Side-chain requirements of a nanobody interface with a Chitinolyticbacter response regulator

The starting design is a nanobody (VHH) that rests its second and third complementarity-determining loops, CDR2 and CDR3, against a largely helical face of its target, a response regulator from Chitinolyticbacter. All structures and outcomes described here are computed, and none is measured in the laboratory. Residues are numbered sequentially along each chain, not by an antibody scheme.

Target sequence, possibly one domain of the protein: MLTVLILEDHADLLECVAEELECLGHRPICSRTIDEARAQLAKHDDISVLITDLQLDGEMRGEAFALAAQAAHPGLRVVVTTGHSAEKLSEEGRRRFALLCKPYTFDALAQAIASPPPTPGMP

Starting nanobody: QVKLEESGGGSVQTGGSLRLTCAASGRTSSTGSMGWFRQAPGKEREFVSGIDLEFGITGYADSVKGRFTISRDNAKNTVDLQMNSLKPEDTAIYYCAASLSIVPGRSEESYDYWGQGTQVTVSS

The predicted pose of the binder on its target:
Amino acid sequence: MLTVLILEDHADLLECVAEELECLGHRPICSRTIDEARAQLAKHDDISVLITDLQLDGEMRGEAFALAAQAAHPGLRVVVTTGHSAEKLSEEGRRRFALLCKPYTFDALAQAIASPPPTPGMP
Amino acid sequence: QVKLEESGGGSVQTGGSLRLTCAASGRTSSTGSMGWFRQAPGKEREFVSGIDLEFGITGYADSVKGRFTISRDNAKNTVDLQMNSLKPEDTAIYYCAASLSIVPGRSEESYDYWGQGTQVTVSS
């Protein structure tokens, strides 16, 4: 069982992902904004996975948020999701995070949250 | 160039509180990160707490979690460390540190700028 923080500003997708995580035997924590996700990270020290959209509120802030979250919480695994295939992670993000393009299958989601990043990032 | 100045150190009895402030000058954006480290006599400098300046995500060493609170004021370019329920083990020189990257980590090598330190002494 993993405790998984989801940062997704689209409410229907957020609920769908949360329900699937519960079906997989995980504990989802939902957030629609960066402020909510930050508050949840401060409140719950057992969050082991962050799933964050790359684009948040019309801006490409998801990677920067994930980098800051992982720096503050060592051992946090990160999956970044994106709705546009041309949107790419930085070199640092590719070393540290998994990337899932929407629409993704539940199998792909399950594999991403269960696997460490392909290459450990430098701190 | 970023210059850091700590203030608020001093002596208190066990169970007391202190508030440290780190003022940064030369910083022109709300990106980056700041943190507090401490060095007790005869020990290596250790991470205490950190905060990123864009998102406000905080991190704490296990030894201070629940007792210390880090906060930022981007308008003033300051970062504060509120230290409650102080113990003799918290006696150390406390250093403010900063990185222009939002991914500083918890090790000293992740930080580019350092203050001169301020003494905190907790008596029995």
């Amino acid at each position: 069982m993993l405790t998984v923080l989801i940062l997704e500003d689209h409410a229907d997708l957020l609920e769908c992902v949360a329900e699937e995580l519960e079906c997989l035997g995980h504990r989802p924590i939902c957030s629609r904004t960066i402020d909510e996700a930050r508050a949840q990270l401060a409140k719950h020290d057992d969050i082991s996975v962050l799933i964050t959209d790359l684009q948040l509120d019309g801006e490409m802030r998801g990677e920067a948020f994930a980098l800051a979250a992982q720096a503050a919480h060592p051992g946090l695994r990160v999956v970044v999701t994106t709705g546009h295939s041309a949107e790419k992670l930085s070199e640092e993000g590719r070393r540290r995070f998994a990337l899932l393009c929407k629409p993704y299958t539940f199998d792909a989601l399950a594999q991403a949250i269960a696997s460490p990043p392909p290459t450990p990032g430098m701190p | 160039q970023v210059k850091l100045e700590e203030s608020g150190g001093g002596s208190v009895q066990t169970g007391g509180s202190l508030r440290l402030t780190c003022a940064a000058s030369g910083r022109t954006s709300s990106t980056g990160s700041m943190g507090w480290f401490r060095q007790a006599p005869g020990k290596e400098r250790e991470f205490v707490s950190g905060i990123d300046l864009e998102f406000g995500i905080t991190g704490y060493a296990d030894s201070v979690k629940g007792r210390f609170t880090i906060s930022r004021d981007n308008a003033k370019n300051t970062v504060d460390l509120q230290m409650n329920s102080l113990k003799p083990e918290d006696t150390a020189i406390y250093y403010c540190a900063a990185s222009l990257s939002i991914v500083p980590g918890r090790s000293e090598e992740s930080y580019d700028y350092w203050g001169q330190g301020t003494q905190v002494t907790v008596s029995s």

CDR2 supplies most of the initial interface. Its Phe55 lies against target Ile34, Arg61, Ala64 and Phe65 and forms a backbone hydrogen bond to target Arg38, while its Ile57 covers target Arg38, Phe65, Ala68 and Ala69. In the same loop, Asp52 rests on target Ala68 and Glu54 forms a salt bridge with target Arg61. From CDR3, Val103 meets target Leu67, and Arg106 hydrogen-bonds to the backbone of target Ala72 while leaning on Pro74 in the target loop beyond the helix.

1. Alanine in place of Val103 in CDR3 is predicted to strengthen binding greatly. The alanine contacts target Leu67 just as the valine does, so the contacts alone do not explain the gain. One possibility is that a branched side chain is too bulky here, and that a single methyl group lets the loop settle more comfortably against the helix. The mutation is carried forward.

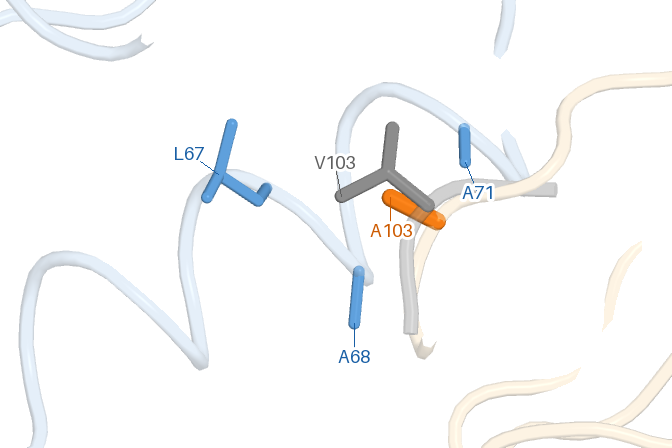
Alanine in place of Val103 near target Leu67, Ala68 and Ala71, with the old side chain gray, the new one orange and target residues blue. Each close-up shows one of several predicted models, with close polar atoms joined by dashes; the text follows the consensus of the predictions, so the two can differ.

2. Alanine in place of Thr58 in CDR2, together with leucine in place of Gly105 in CDR3, gives a large predicted gain over the best design so far. Position 58 gives up a backbone hydrogen bond to target His73 and now only brushes that residue and Ala72. Whereas Gly105 hardly reaches target Ala71, Leu105 lies against both Ala71 and Ala72 and forms a hydrogen bond between its main chain and that of Ala71. Elsewhere, binder Phe55 gains contact with target Ala68, and binder Ile102 takes over from Ala103 on target Leu67. Both loops appear to adjust, and neither mutation can be credited alone. Both are kept.

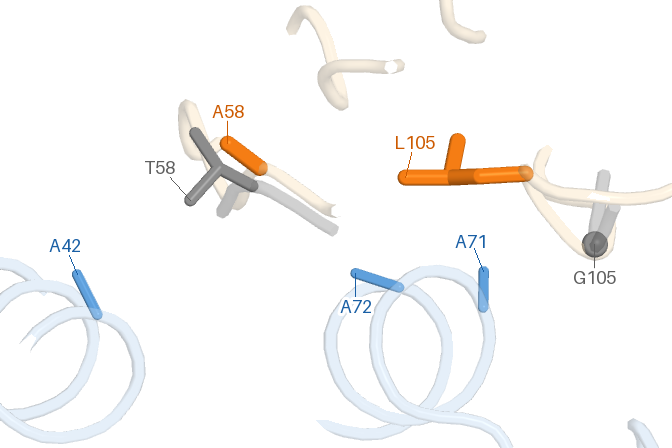
Alanine in place of Thr58 and leucine in place of Gly105, with target Ala42, Ala71 and Ala72.

3. Asparagine in place of Arg106 in CDR3 is predicted to be neutral. The shorter side chain loses the hydrogen bond to the backbone of target Ala72 and only grazes target Pro74. These interactions seem to bring little net benefit, perhaps because fixing a flexible arginine and removing some of its water costs about as much as they return. Arg106 stays.

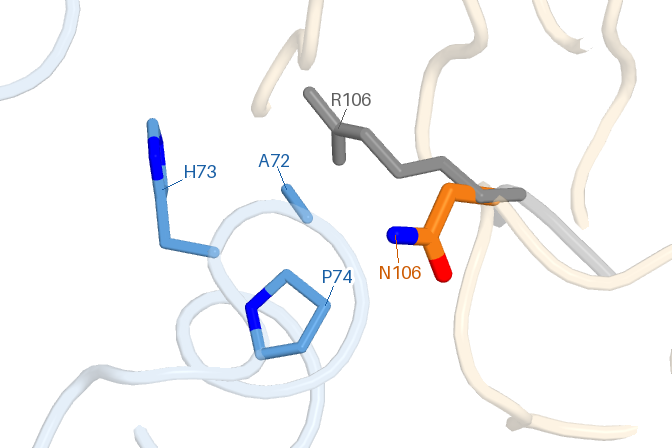
Asparagine in place of Arg106, with target Ala72, His73 and Pro74.

4. With aspartate in place of Ile102 in CDR3, binding is predicted to weaken. The isoleucine makes a nonpolar contact with target Leu67, whereas the aspartate leaves that residue and has only a glancing contact with target Ala71. A carboxylate, which favors water or a polar partner, is probably a poor match for this hydrocarbon surface. Ile102 is retained.

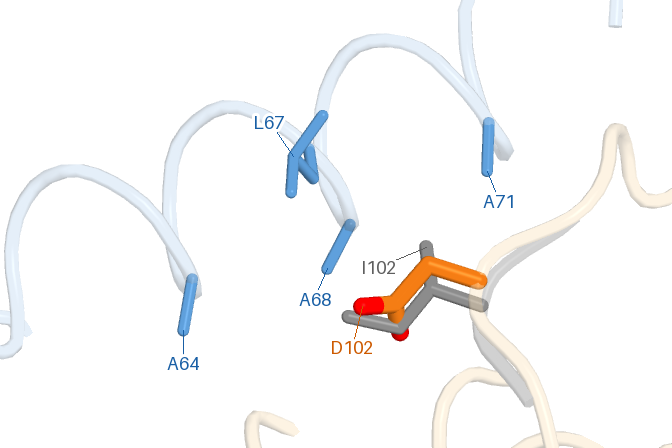
Aspartate in place of Ile102, with target Ala64, Leu67, Ala68 and Ala71.

5. Aspartate in place of Ile57 in CDR2 is predicted to destabilize the complex severely. In the best design so far, the isoleucine spans target Arg38, Phe65, Ala68, Ala69 and Ala72. The variant cannot be placed reliably on the target, so its contacts are unknown. The likely difficulty is burying a charge on a mostly nonpolar patch, a cost that the nearby target arginine apparently does not offset. The variant is set aside.

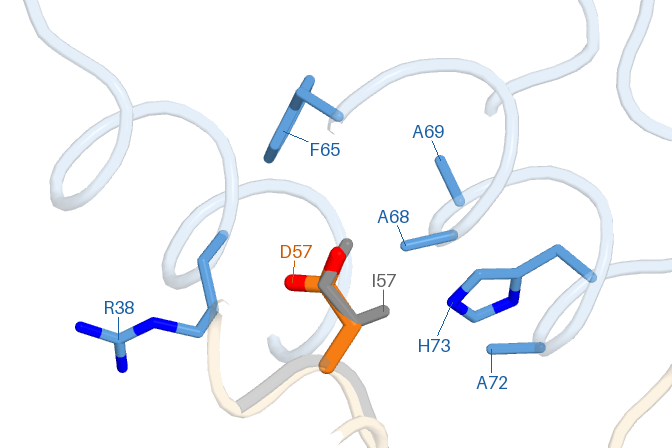
Aspartate in place of Ile57, laid onto the earlier design's pose, with target Arg38, Phe65, Ala68, Ala69, Ala72 and His73.

6. Valine in place of Ile57 and isoleucine in place of Leu105 together produce a large predicted loss. Valine, one carbon smaller, still meets target Phe65 and Ala72 but no longer covers Arg38, Ala68 or Ala69. Ile105 preserves the contacts of the leucine, including the main-chain hydrogen bond. This points to insufficient reach at position 57, although the altered branching at 105 may also contribute. Neither mutation is kept.

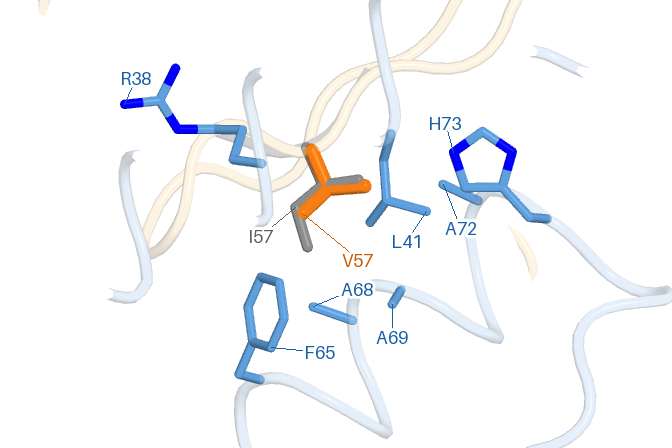
Valine in place of Ile57, with target residues including Arg38, Phe65, Ala68, Ala69 and Ala72.

7. Tyrosine in place of Phe55 in CDR2 is predicted to be strongly deleterious. The ring still lies on target Ile34, Ala64 and Phe65, and the backbone hydrogen bond to target Arg38 survives. Only the contact with target Ala68 disappears, which seems too small a change to explain the result. The added hydroxyl may be hard to accommodate in nonpolar surroundings without a hydrogen-bond partner. Phe55 remains.

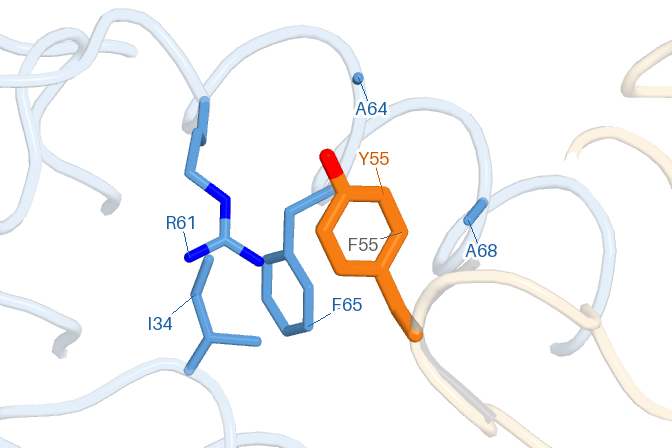
Tyrosine in place of Phe55, with target Ile34, Arg61, Ala64, Phe65 and Ala68.

8. A variant with valine in place of Gly56 in CDR2 and threonine in place of Pro104 in CDR3 is predicted to weaken binding sharply. Both positions remain marginal, with 56 skimming target Arg38 and 104 skimming target Ala71 and now Arg96. The losses fall on their neighbors: Phe55 leaves target Ala68, Ile102 leaves target Leu67, and Leu105 loses its hydrogen bond to target Ala71. Glycine permits unusual backbone angles and proline restricts the backbone, so either replacement could distort a loop. Both are discarded.

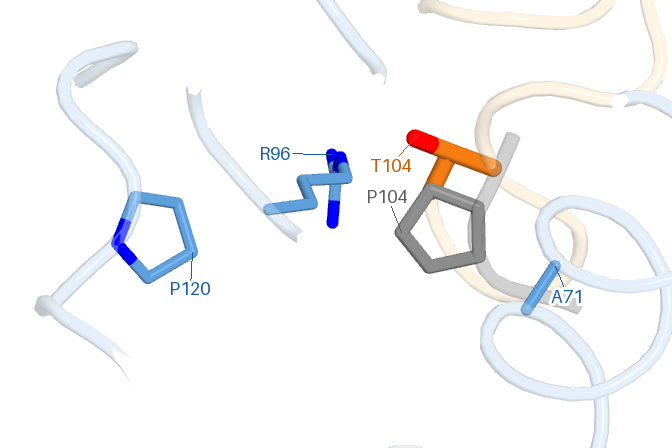
Threonine in place of Pro104, with target Ala71, Arg96 and Pro120.

9. Leucine in place of both Gly56 and Ile57 is predicted to destabilize the complex. Leu56 now rests on target Arg38, which the glycine scarcely meets, and Leu57 keeps target Arg38, Phe65, Ala68 and Ala69 while losing Ala72. An added contact therefore need not improve a design. The cost could lie in the lost contact or in the backbone freedom given up with glycine, and this variant cannot separate the two. The best design so far is unchanged.

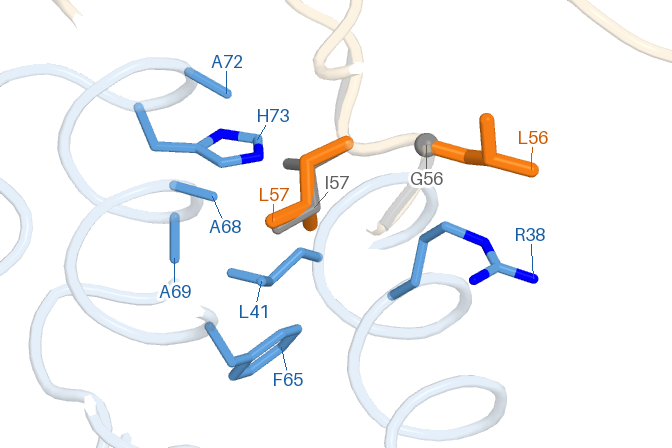
Leucine in place of both Gly56 and Ile57, with target residues including Arg38, Phe65, Ala68, Ala69 and Ala72.

10. Asparagine in place of Asp52 in CDR2, combined with tyrosine in place of Leu105, brings a large predicted loss. Asn52 sits on target Ala68 as the aspartate does. Tyr105 still covers target Ala71 and Ala72 but lacks the main-chain hydrogen bond, and binder Phe55 loses target Ala68. The bulky ring may displace CDR3, or the charge at position 52 may matter in a way the contacts do not reveal. Neither mutation is adopted.

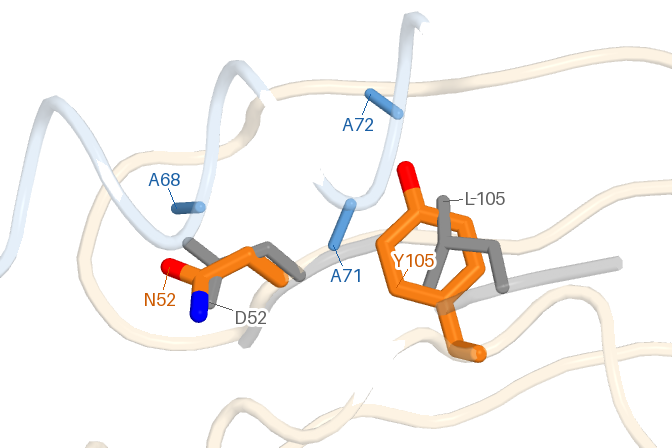
Asparagine in place of Asp52 and tyrosine in place of Leu105, with target Ala68, Ala71 and Ala72.

11. Leucine in place of Phe55 is predicted to weaken binding greatly. The phenylalanine bridges target Ile34 on one helix and Ala64, Phe65 and Ala68 on another, and without it no dependable model of the complex emerges. Leucine is also hydrophobic, but smaller and not flat. Taken with the tyrosine result, this suggests that the site favors a broad aromatic ring with no polar group, and Phe55 is kept.

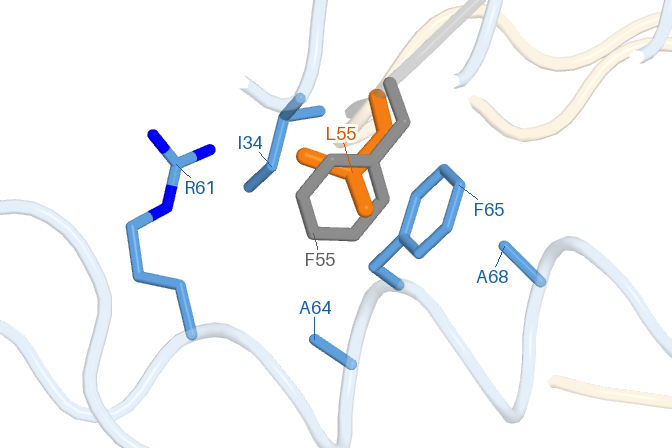
Leucine in place of Phe55, with target Ile34, Arg61, Ala64, Phe65 and Ala68.

12. Leucine in place of Ile57, with glycine in place of Leu105, is predicted to be beneficial. Leu57 holds target Arg38, Phe65, Ala68 and Ala69 but not Ala72, and the restored Gly105 makes no persistent contact with the target. Binder Ile102 moves from target Leu67 to Ala68, which binder Phe55 vacates, while binder Ala103 returns to target Leu67. This repacking may outweigh the lost contacts and hydrogen bond of Leu105, though the share of each mutation is unknown. Since Leu57 makes the same contacts as in variant 9, the loss there more plausibly reflects Leu56 or the pairing with Leu105. This variant becomes the best design so far.

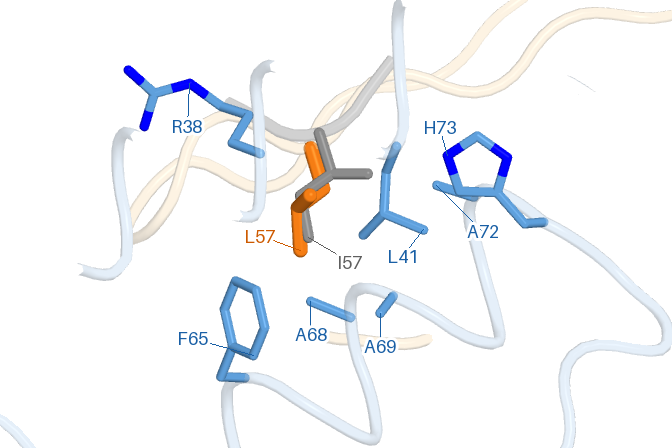
Leucine in place of Ile57, with target residues including Arg38, Phe65, Ala68, Ala69 and Ala72.

13. Tyrosine in place of both Glu54 in CDR2 and Arg106 in CDR3 is predicted to be highly deleterious. The mutations remove the side chains that form the salt bridge with target Arg61 and the hydrogen bond to target Ala72, and the position of the nanobody becomes uncertain. The neutral result with Asn106 casts suspicion on the lost salt bridge, but a large ring at 106 could be disruptive in its own right. Both original residues stay.

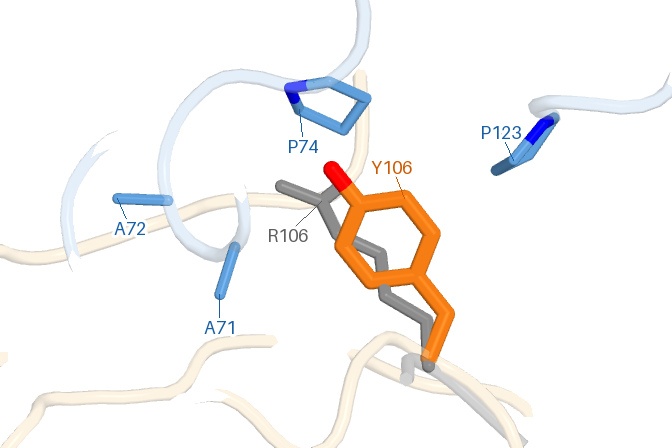
Tyrosine in place of Arg106, laid onto the earlier design's pose, with target Ala71, Ala72, Pro74 and Pro123.

14. Serine in place of Asp52 and isoleucine in place of Leu57 are together predicted to destabilize the complex greatly. Ile57 meets the same target residues as the leucine. The smaller Ser52, however, only grazes target Ala68, and binder Ile102 also loses its contact there. Poorer coverage of this alanine is a reasonable explanation, although an effect of side-chain shape at 57 cannot be excluded. The variant is not carried forward.

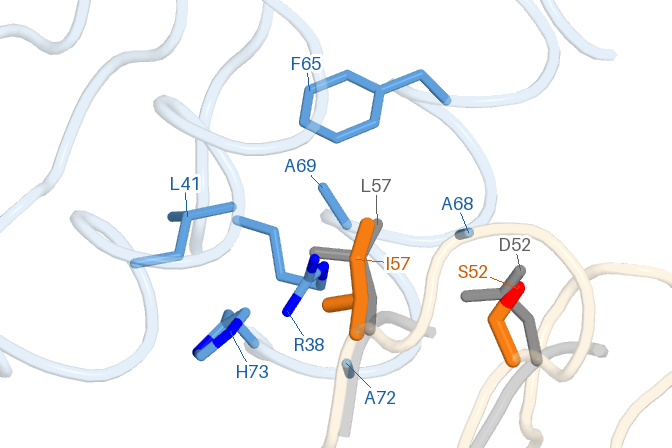
Serine in place of Asp52 and isoleucine in place of Leu57, with target residues including Arg38, Phe65, Ala68 and Ala69.

15. Leucine in place of Phe55, now in the design carrying Leu57 and Gly105, again gives a large predicted loss. The ring that lies on target Ile34, Ala64 and Phe65 is gone, and the variant has no reliable placement. Because Phe55 does not cover target Ala68 in this background, its value probably comes from its fit against the remaining residues. The phenylalanine is retained.

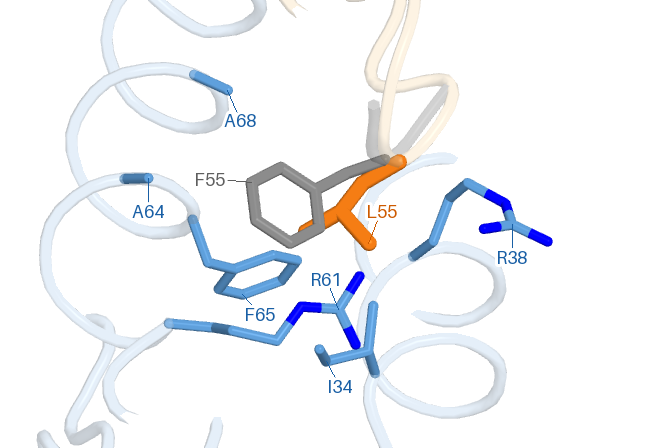
Leucine in place of Phe55, laid onto the earlier design's pose, with target Ile34, Arg38, Arg61, Ala64, Phe65 and Ala68.

16. With tyrosine in place of Gly56 and glycine in place of Pro104, binding is predicted to weaken. Before and after, position 56 only brushes target Arg38 and position 104 only brushes target Ala71, so the contacts offer no explanation. As in variant 8, a change in loop shape or flexibility is plausible. Neither mutation is kept.

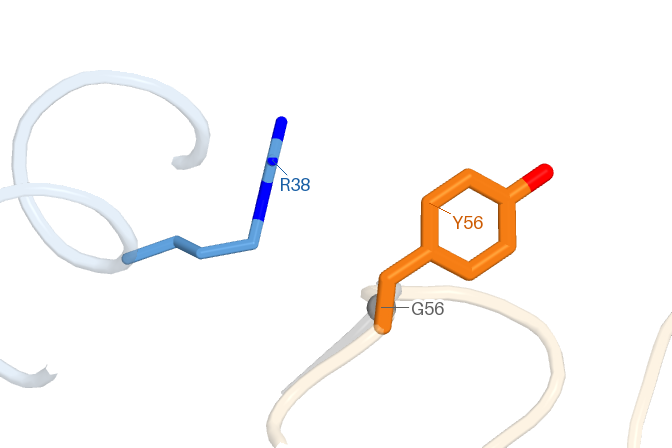
Tyrosine in place of Gly56, with target Arg38.

The best design overall is variant 12, which has a confidently modelled interface and is predicted to bind far more strongly than the starting nanobody. It carries leucine in place of Ile57, alanine in place of Thr58 and alanine in place of Val103.

Final nanobody: QVKLEESGGGSVQTGGSLRLTCAASGRTSSTGSMGWFRQAPGKEREFVSGIDLEFGLAGYADSVKGRFTISRDNAKNTVDLQMNSLKPEDTAIYYCAASLSIAPGRSEESYDYWGQGTQVTVSS

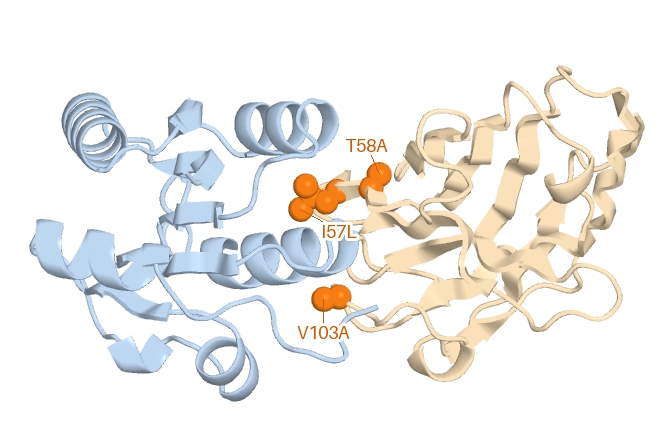
The whole final complex, with the target pale blue, the binder pale orange and the side chains that differ from the start as orange spheres.

For this target, the predictions favor a binder that covers the alanine-rich helical face with closely fitted nonpolar side chains. CDR2 carries the core, with phenylalanine at 55 against target Ile34, Ala64 and Phe65, and leucine or isoleucine at 57 across target Arg38, Phe65, Ala68 and Ala69. Beside them, the favored design keeps Asp52 on target Ala68 and Glu54 paired with target Arg61, and has alanine at 58, although none of these three is tested alone. In CDR3, the predictions prefer hydrophobic isoleucine at 102 and small alanine at 103, over target Ala68 and Leu67. Position 105 need not touch the target, and 106 accepts asparagine about as well as arginine.

The predictions disfavor a negative charge at binder position 57 or 102, and either tyrosine or leucine at 55. On the less direct evidence of paired mutations, they also argue against shortening the side chain at 52 or 57, and against replacing Gly56 or Pro104, which hardly meet the target but may position the residues that do.